Side-chain requirements for an antibody Fv against a bacterial UPF0033 domain-containing protein

The largely helical site on this bacterial UPF0033 domain-containing protein posed a mixed chemical problem. Methionine, valine and leucine lay among arginines, a lysine and glutamates, so a binder had to cover nonpolar surface while accommodating nearby charges. All structures and effects described here were model-based predictions, untested by experiment.

Target sequence: MDIRAHVCPMTWVRVKLALERVDSGALLEVLLRGDEPLRNIPRSAAGEGHELVSSGPGHADGEHRLVLRKKR

Starting Fv sequence: VH: QVQLVQSGAEVKKPGSSVKVSCKASGGTLSDYLLHWVRQAPGQGLEWMGEIYPKYGATDYNQRFKGRVTITADESTSTAYMELSSLRSEDTAVYYCARGNEETFVLAFEIWGQGTLVTVSS VL: DIVMTQTPLSLSVTPGQPASISCRSSQSLLDSIGYNELHWYLQKPGQSPQLLIYEASNRASGVPDRFSGSGSGTDFTLKISRVEAEDVGVYYCMQSFQLPTTFGQGTKLEIK

Folding the sequences together gives this model.
Amino acid sequence: MDIRAHVCPMTWVRVKLALERVDSGALLEVLLRGDEPLRNIPRSAAGEGHELVSSGPGHADGEHRLVLRKKR
Amino acid sequence: QVQLVQSGAEVKKPGSSVKVSCKASGGTLSDYLLHWVRQAPGQGLEWMGEIYPKYGATDYNQRFKGRVTITADESTSTAYMELSSLRSEDTAVYYCARGNEETFVLAFEIWGQGTLVTVSS
Amino acid sequence: DIVMTQTPLSLSVTPGQPASISCRSSQSLLDSIGYNELHWYLQKPGQSPQLLIYEASNRASGVPDRFSGSGSGTDFTLKISRVEAEDVGVYYCMQSFQLPTTFGQGTKLEIK
């Protein structure tokens, strides 16, 4: 999913709503922009019991790609 | 059942502002996206923006950027939409709408009754 | 912005006959999880819109089974198997795939 057009805290809201729709233990890939969502998304996901599986660069400078796992 | 109850009709002059309220009765707004949609007389539906009240997170239709402010007060289960610098083309019925927690969908399941805002000199 | 195009814009139907309304989006509404972010609303005369169908094919609570939705990607259809007098109003499709959320122009359904 792509949240580059959003700013915090709507970035987390969009990810949270998407995680409600995936199966337990399934992966969700997130493309984001900026340092604030890069810090907030993994932290907020962990606070609800989800897991950060990987983090890496996105398409351009300041963009990032995360993979989250839906809690069991 | 949850109901969305909006403030009453308003008549405004060009250049002024209006603030429409939307109160949840029989439920909460906290964990739902709440949307504002308007409809000019005889026209279709136009999305204005949204709020997630628990975090105060907002998104706006760029068409209204700078003129629309959406807020919420969780203690009263009430959301607000303020539209500034009113023009005659802002004459419309303004609706609030909310999703349903059980389905976790972005559809607008619950709608307020609408608030007519008339802008005339 | 995703443009939503409805056809027809107006429909006149004899009671008891079927009706069909098309909605086409300017880009795919199928999300990465496999849901079509396309919803149908009915606005009866003098009323607020009401949700009929969510995610292309699911009937909302309290909606009669004569209403059905189908389609995927860019092409979606709302069908009424047997039109009744209470079905009069304007039907809107809406996409929730990308901001800004956008609606079709509406389809006015009337009884002959």

Binder residues are marked HC (heavy chain) or LC (light chain) and numbered sequentially along each chain; unmarked residues belong to the target. Initially, HC Leu33, HC Tyr52, HC Tyr55 and HC Ala57 covered Pro9, Met10, Trp12, Val13 and Leu17, while HC Glu50 paired with Arg14 and LC Glu55 with Arg21.

In round 1, the binder with HC D59E was predicted to be comparable to the start, which remained the running best. Like the aspartate, the longer glutamate hydrogen-bonded to His6 and lay against Met10.

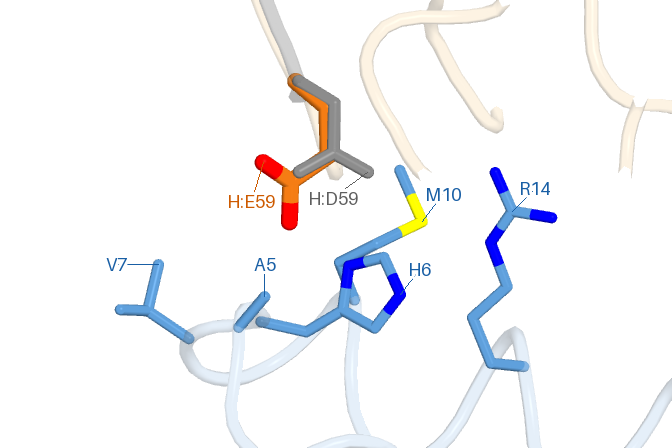
HC D59E near His6, Met10 and Arg14, with the old side chain gray, the new one orange and target residues blue. Only one of the repeated predictions is pictured each time, with dashes for its possible hydrogen bonds; only those that persist from model to model count as bonds in the text.

LC L99T, placed in the running best in round 2, shifted predicted binding favorably and was kept. Leucine had rested on His6, whereas threonine only grazed His6 and Arg14, and HC Asp59 eased away from Met10. These diminished contacts did not explain the gain.

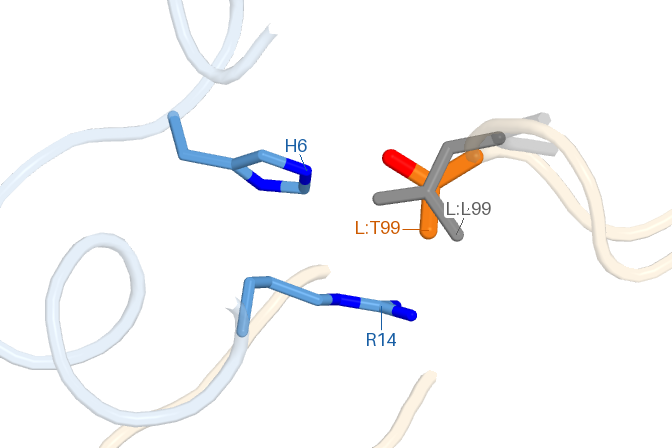
LC L99T beside His6 and Arg14.

Given HC E50S and HC D59E in round 3, the variant was expected to surpass the running best, and both were carried forward. Serine gave up the Met10 contact and Arg14 salt bridge, but HC Glu59 supplied both and hydrogen-bonded to His6. Since HC D59E alone had been neutral, its reach may have become useful once the neighboring acid was gone.

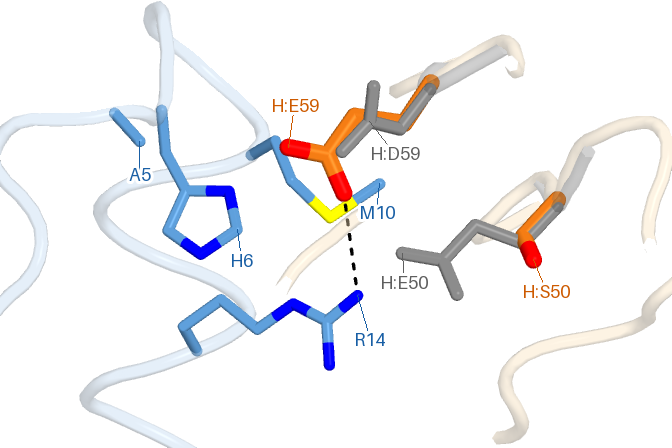
HC E50S and HC D59E with His6, Met10 and Arg14.

Modelled binding after HC F104Q and LC I33Y in round 4 was far worse than that of the running best. Glutamine lost the phenylalanine's packing against Glu20 and Arg21, while tyrosine kept Leu28 but relinquished Ala18 and Val22. LC Ser32 also lost its hydrogen bond to the Met1 backbone. Either substitution could have been responsible.

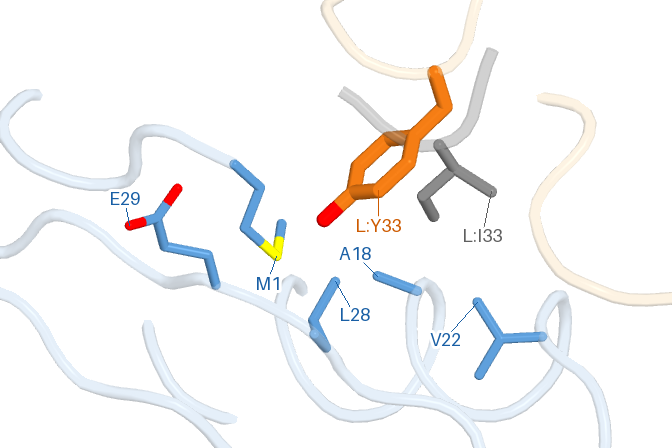
LC I33Y among Met1, Ala18, Val22 and Leu28.

In round 5, HC E59D with LC Y35K appeared to hurt predicted binding severely. The shorter acid retained Met10 and Arg14 but released His6. Lysine replaced a ring lying against Arg21 with a like charge that scarcely met it. LC Asp31 gained a salt bridge to Arg21, and LC Ile33 shifted onto that arginine from Ala18 and Leu28.

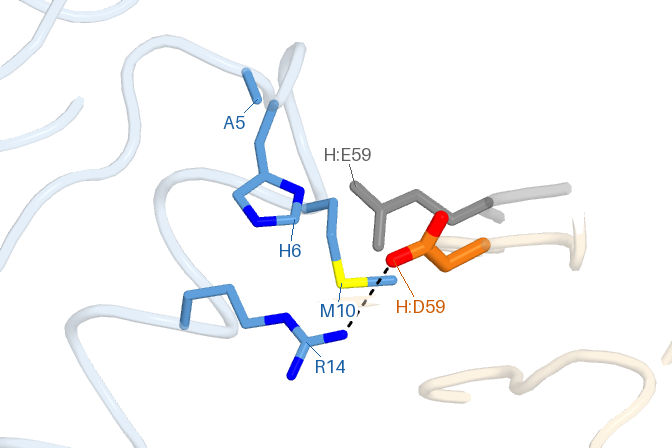
HC E59D beside His6, Met10 and Arg14.

For HC Y52V and LC I33L in round 6, the predicted consequence for complex formation was a large loss. The original residues had covered Val13 and the Ala18, Val22 and Leu28 patch, respectively. The variant could not be positioned reliably, leaving its contacts unknown.

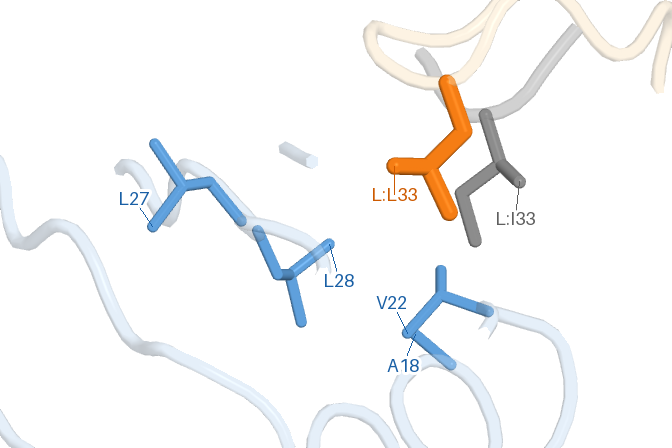
LC I33L near Ala18, Val22 and Leu28.

The round 7 binder, with HC Y55F and HC T103D, was predicted to be weaker than the running best. Phenylalanine still met Trp12 and Val13 but lost Pro9 and, lacking the hydroxyl, the hydrogen bond to Trp12. Aspartate forfeited the threonine's backbone hydrogen bond to Arg21 without forming a salt bridge.

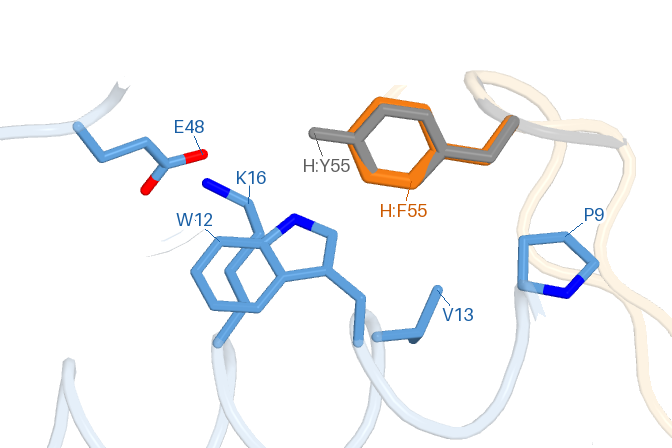
HC Y55F with Pro9, Trp12 and Val13.

LC I33V and LC Y35K, introduced in round 8, shifted computed binding unfavorably. The smaller valine held Val22 but no longer reached Ala18 or Leu28, and lysine again lost the packing on Arg21. A new salt bridge from LC Asp31 to Arg21 apparently did not compensate.

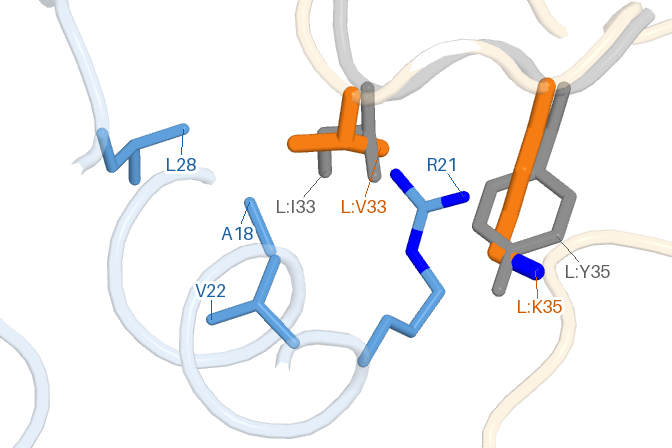
LC I33V and LC Y35K with Ala18, Arg21, Val22 and Leu28.

Given HC T103K and HC F104G in round 9, the variant was expected to outperform the running best, and replaced it. Lysine exchanged the backbone hydrogen bond to Arg21 for packing against Glu20, glycine surrendered the ring's close contacts with both, and LC Ile33 gained contact with Arg21. A positive charge near Glu20 or a more flexible loop may have helped, but neither substitution was tested alone.

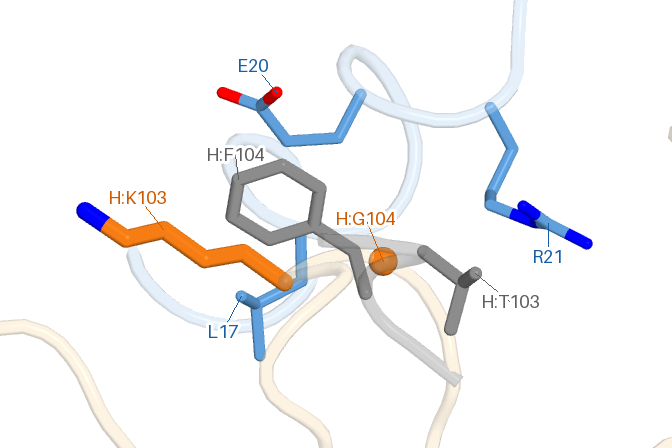
HC T103K and HC F104G near Leu17, Glu20 and Arg21.

Predicted binding after HC E59D and HC E102G in round 10 was much poorer than that of the running best. Aspartate kept the Arg14 salt bridge but lost His6 and Met10, while glycine removed an acid that had only brushed Arg21. That arginine left LC Ile33 and paired with LC Asp31 and LC Glu37.

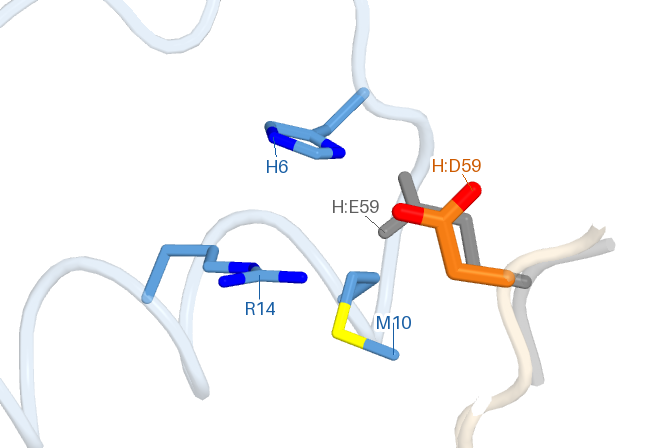
HC E59D with His6, Met10 and Arg14.

In round 11, HC E59D with HC G104F seemed to impair modelled binding greatly. Phenylalanine regained Glu20 and Arg21, and aspartate kept the glutamate's interactions except packing against His6, while HC Tyr55 slipped off Pro9. These modest changes did not readily account for so large a decline.

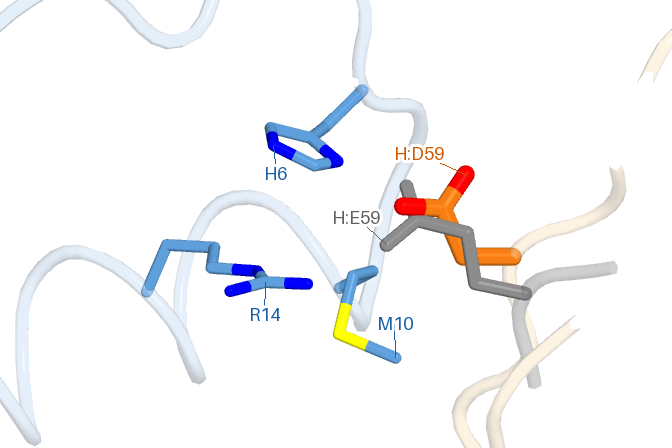
HC E59D alongside His6, Met10 and Arg14.

For HC L33T and HC V105N in round 12, the computed effect on complex formation was a large loss. Leucine had spanned Met10 and Leu17, whereas the smaller, polar threonine made no lasting contact. Asparagine, like valine, only skimmed Arg21. Lost nonpolar cover was a plausible cause, despite new contacts elsewhere with Leu17 and Arg21.

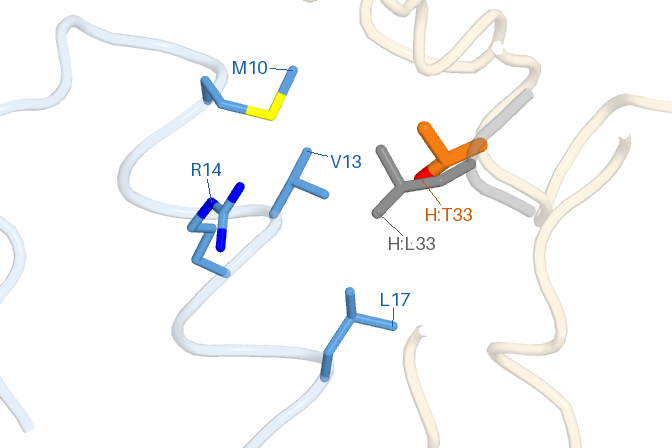
HC L33T near Met10, Val13, Arg14 and Leu17.

With HC V105D and LC E55K in round 13, the binder was predicted to be far weaker than the running best. Aspartate lost the valine's marginal contact with Arg21, and lysine turned a salt bridge to that residue into a close approach of positive charges. Repulsion probably contributed, although LC Glu37 now paired with Arg21.

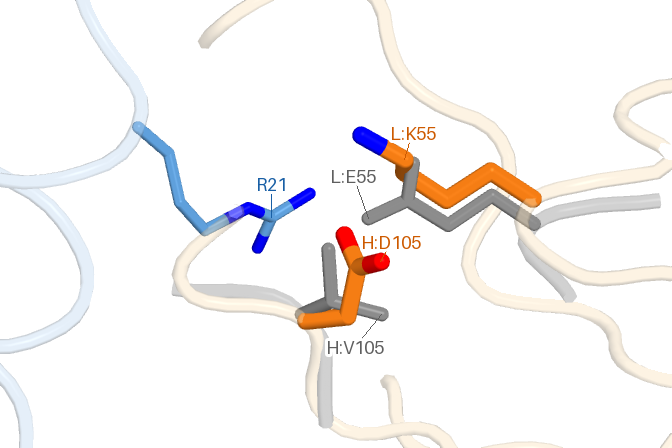
HC V105D and LC E55K around Arg21.

LC Y35D, placed alone in the running best in round 14, moved predicted binding unfavorably. Aspartate formed a salt bridge with Arg21 where tyrosine had packed against it. The ring thus seemed worth more than another acid, perhaps because charged groups must shed water to pair.

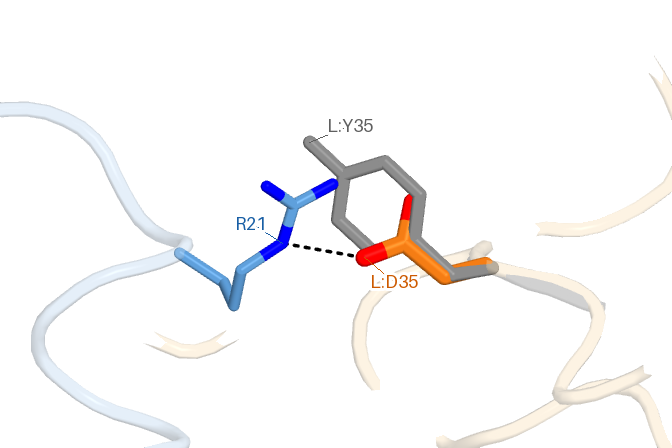
LC Y35D beside Arg21.

Given HC Y52L and LC Y35G in round 15, the variant was expected to fall far short of the running best. The substitutions removed the rings that had met Val13 and Arg21, but no dependable arrangement of the complex emerged to show what replaced those contacts.

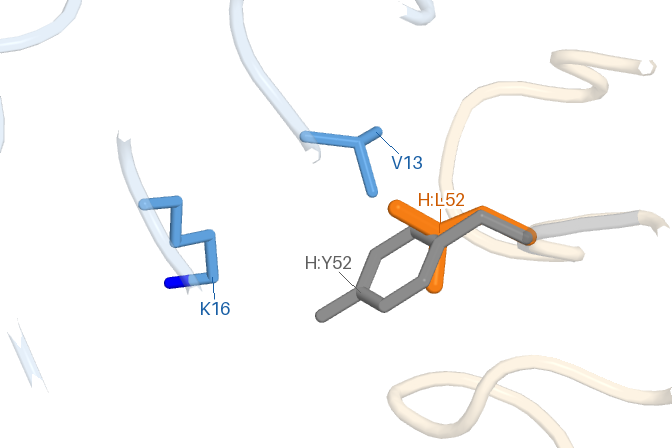
HC Y52L near Val13 and Lys16, with the variant laid onto the earlier design's pose.

Computed binding after HC G104P and HC L106F in round 16 was far worse than that of the running best. Phenylalanine pressed against Leu17, Ala18 and Arg21, where leucine had hardly reached the target, but LC Ile33 lost Ala18 and Arg21. Proline lacked even the glycine's faint contacts. Crowding or a stiffened loop may have outweighed the added packing.

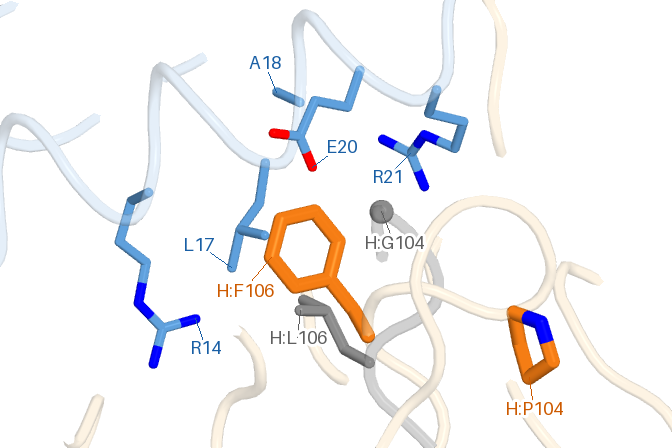
HC G104P and HC L106F with Leu17, Ala18, Glu20 and Arg21.

In round 17, HC Y52T with HC E59Q appeared to damage predicted binding badly. Threonine removed the ring over Val13, and glutamine the charge that had paired with Arg14. The modelled complex was too uncertain to confirm either explanation.

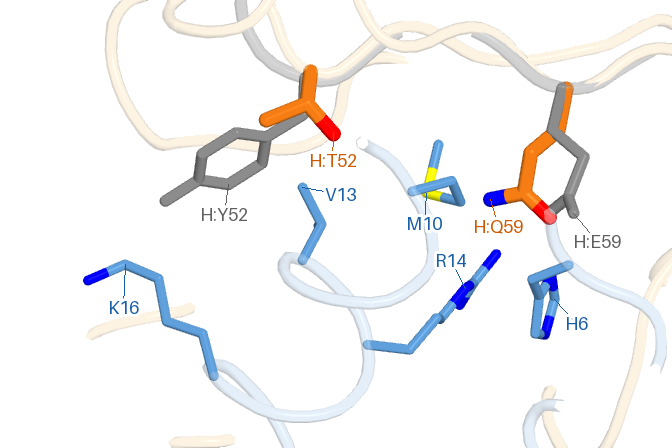
HC Y52T and HC E59Q near His6, Val13 and Arg14, superimposed on the earlier design's pose.

For HC Y55T and HC E59W in round 18, the expected result was a large loss in complex formation. A small side chain replaced the ring covering Pro9, Trp12 and Val13, and a bulky neutral one replaced the acid joining His6, Met10 and Arg14. The new contacts could not be assigned with confidence.

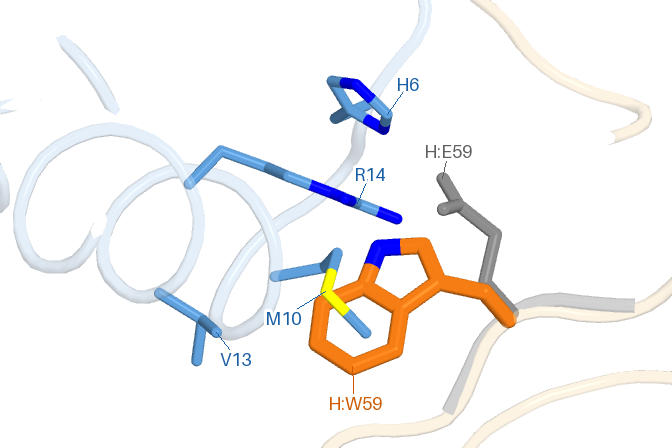
HC E59W near His6, Met10 and Arg14, overlaid on the earlier design's pose.

The best design overall was that of round 9, carrying HC E50S, HC D59E, HC T103K, HC F104G and LC L99T. It was predicted to bind far better than the start, through a confidently modelled interface.

Final Fv sequence: VH: QVQLVQSGAEVKKPGSSVKVSCKASGGTLSDYLLHWVRQAPGQGLEWMGSIYPKYGATEYNQRFKGRVTITADESTSTAYMELSSLRSEDTAVYYCARGNEEKGVLAFEIWGQGTLVTVSS VL: DIVMTQTPLSLSVTPGQPASISCRSSQSLLDSIGYNELHWYLQKPGQSPQLLIYEASNRASGVPDRFSGSGSGTDFTLKISRVEAEDVGVYYCMQSFQTPTTFGQGTKLEIK

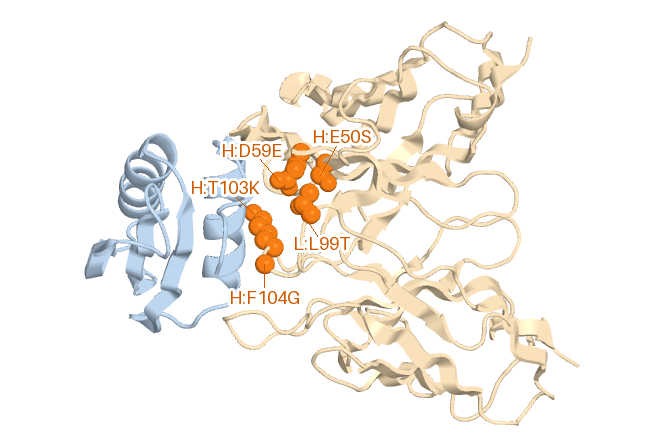
The whole final complex, with the target pale blue, the binder pale orange and side chains differing from the start as orange spheres.

Taken together, the predictions favored nonpolar cover bordered by well-placed acids, although most evidence came from paired substitutions. The cover came from HC Leu33 over Met10 and Leu17, aromatic HC Tyr52 and HC Tyr55 around Val13, and branched LC Ile33 across Ala18, Val22 and Leu28. At HC position 59, with serine at HC position 50, they preferred glutamate, long enough to engage His6, Met10 and Arg14 together. Arg21 was best served by the charge of LC Glu55 and the ring of LC Tyr35. LC Thr99 was also favored, as was HC Lys103 with HC Gly104 near Glu20. The predictions argued against shrinking the nonpolar cover, shortening or neutralizing HC Glu59, placing lysine at LC position 35 or 55, combining proline with added bulk in the third HC loop, and trading the ring on Arg21 for another salt bridge.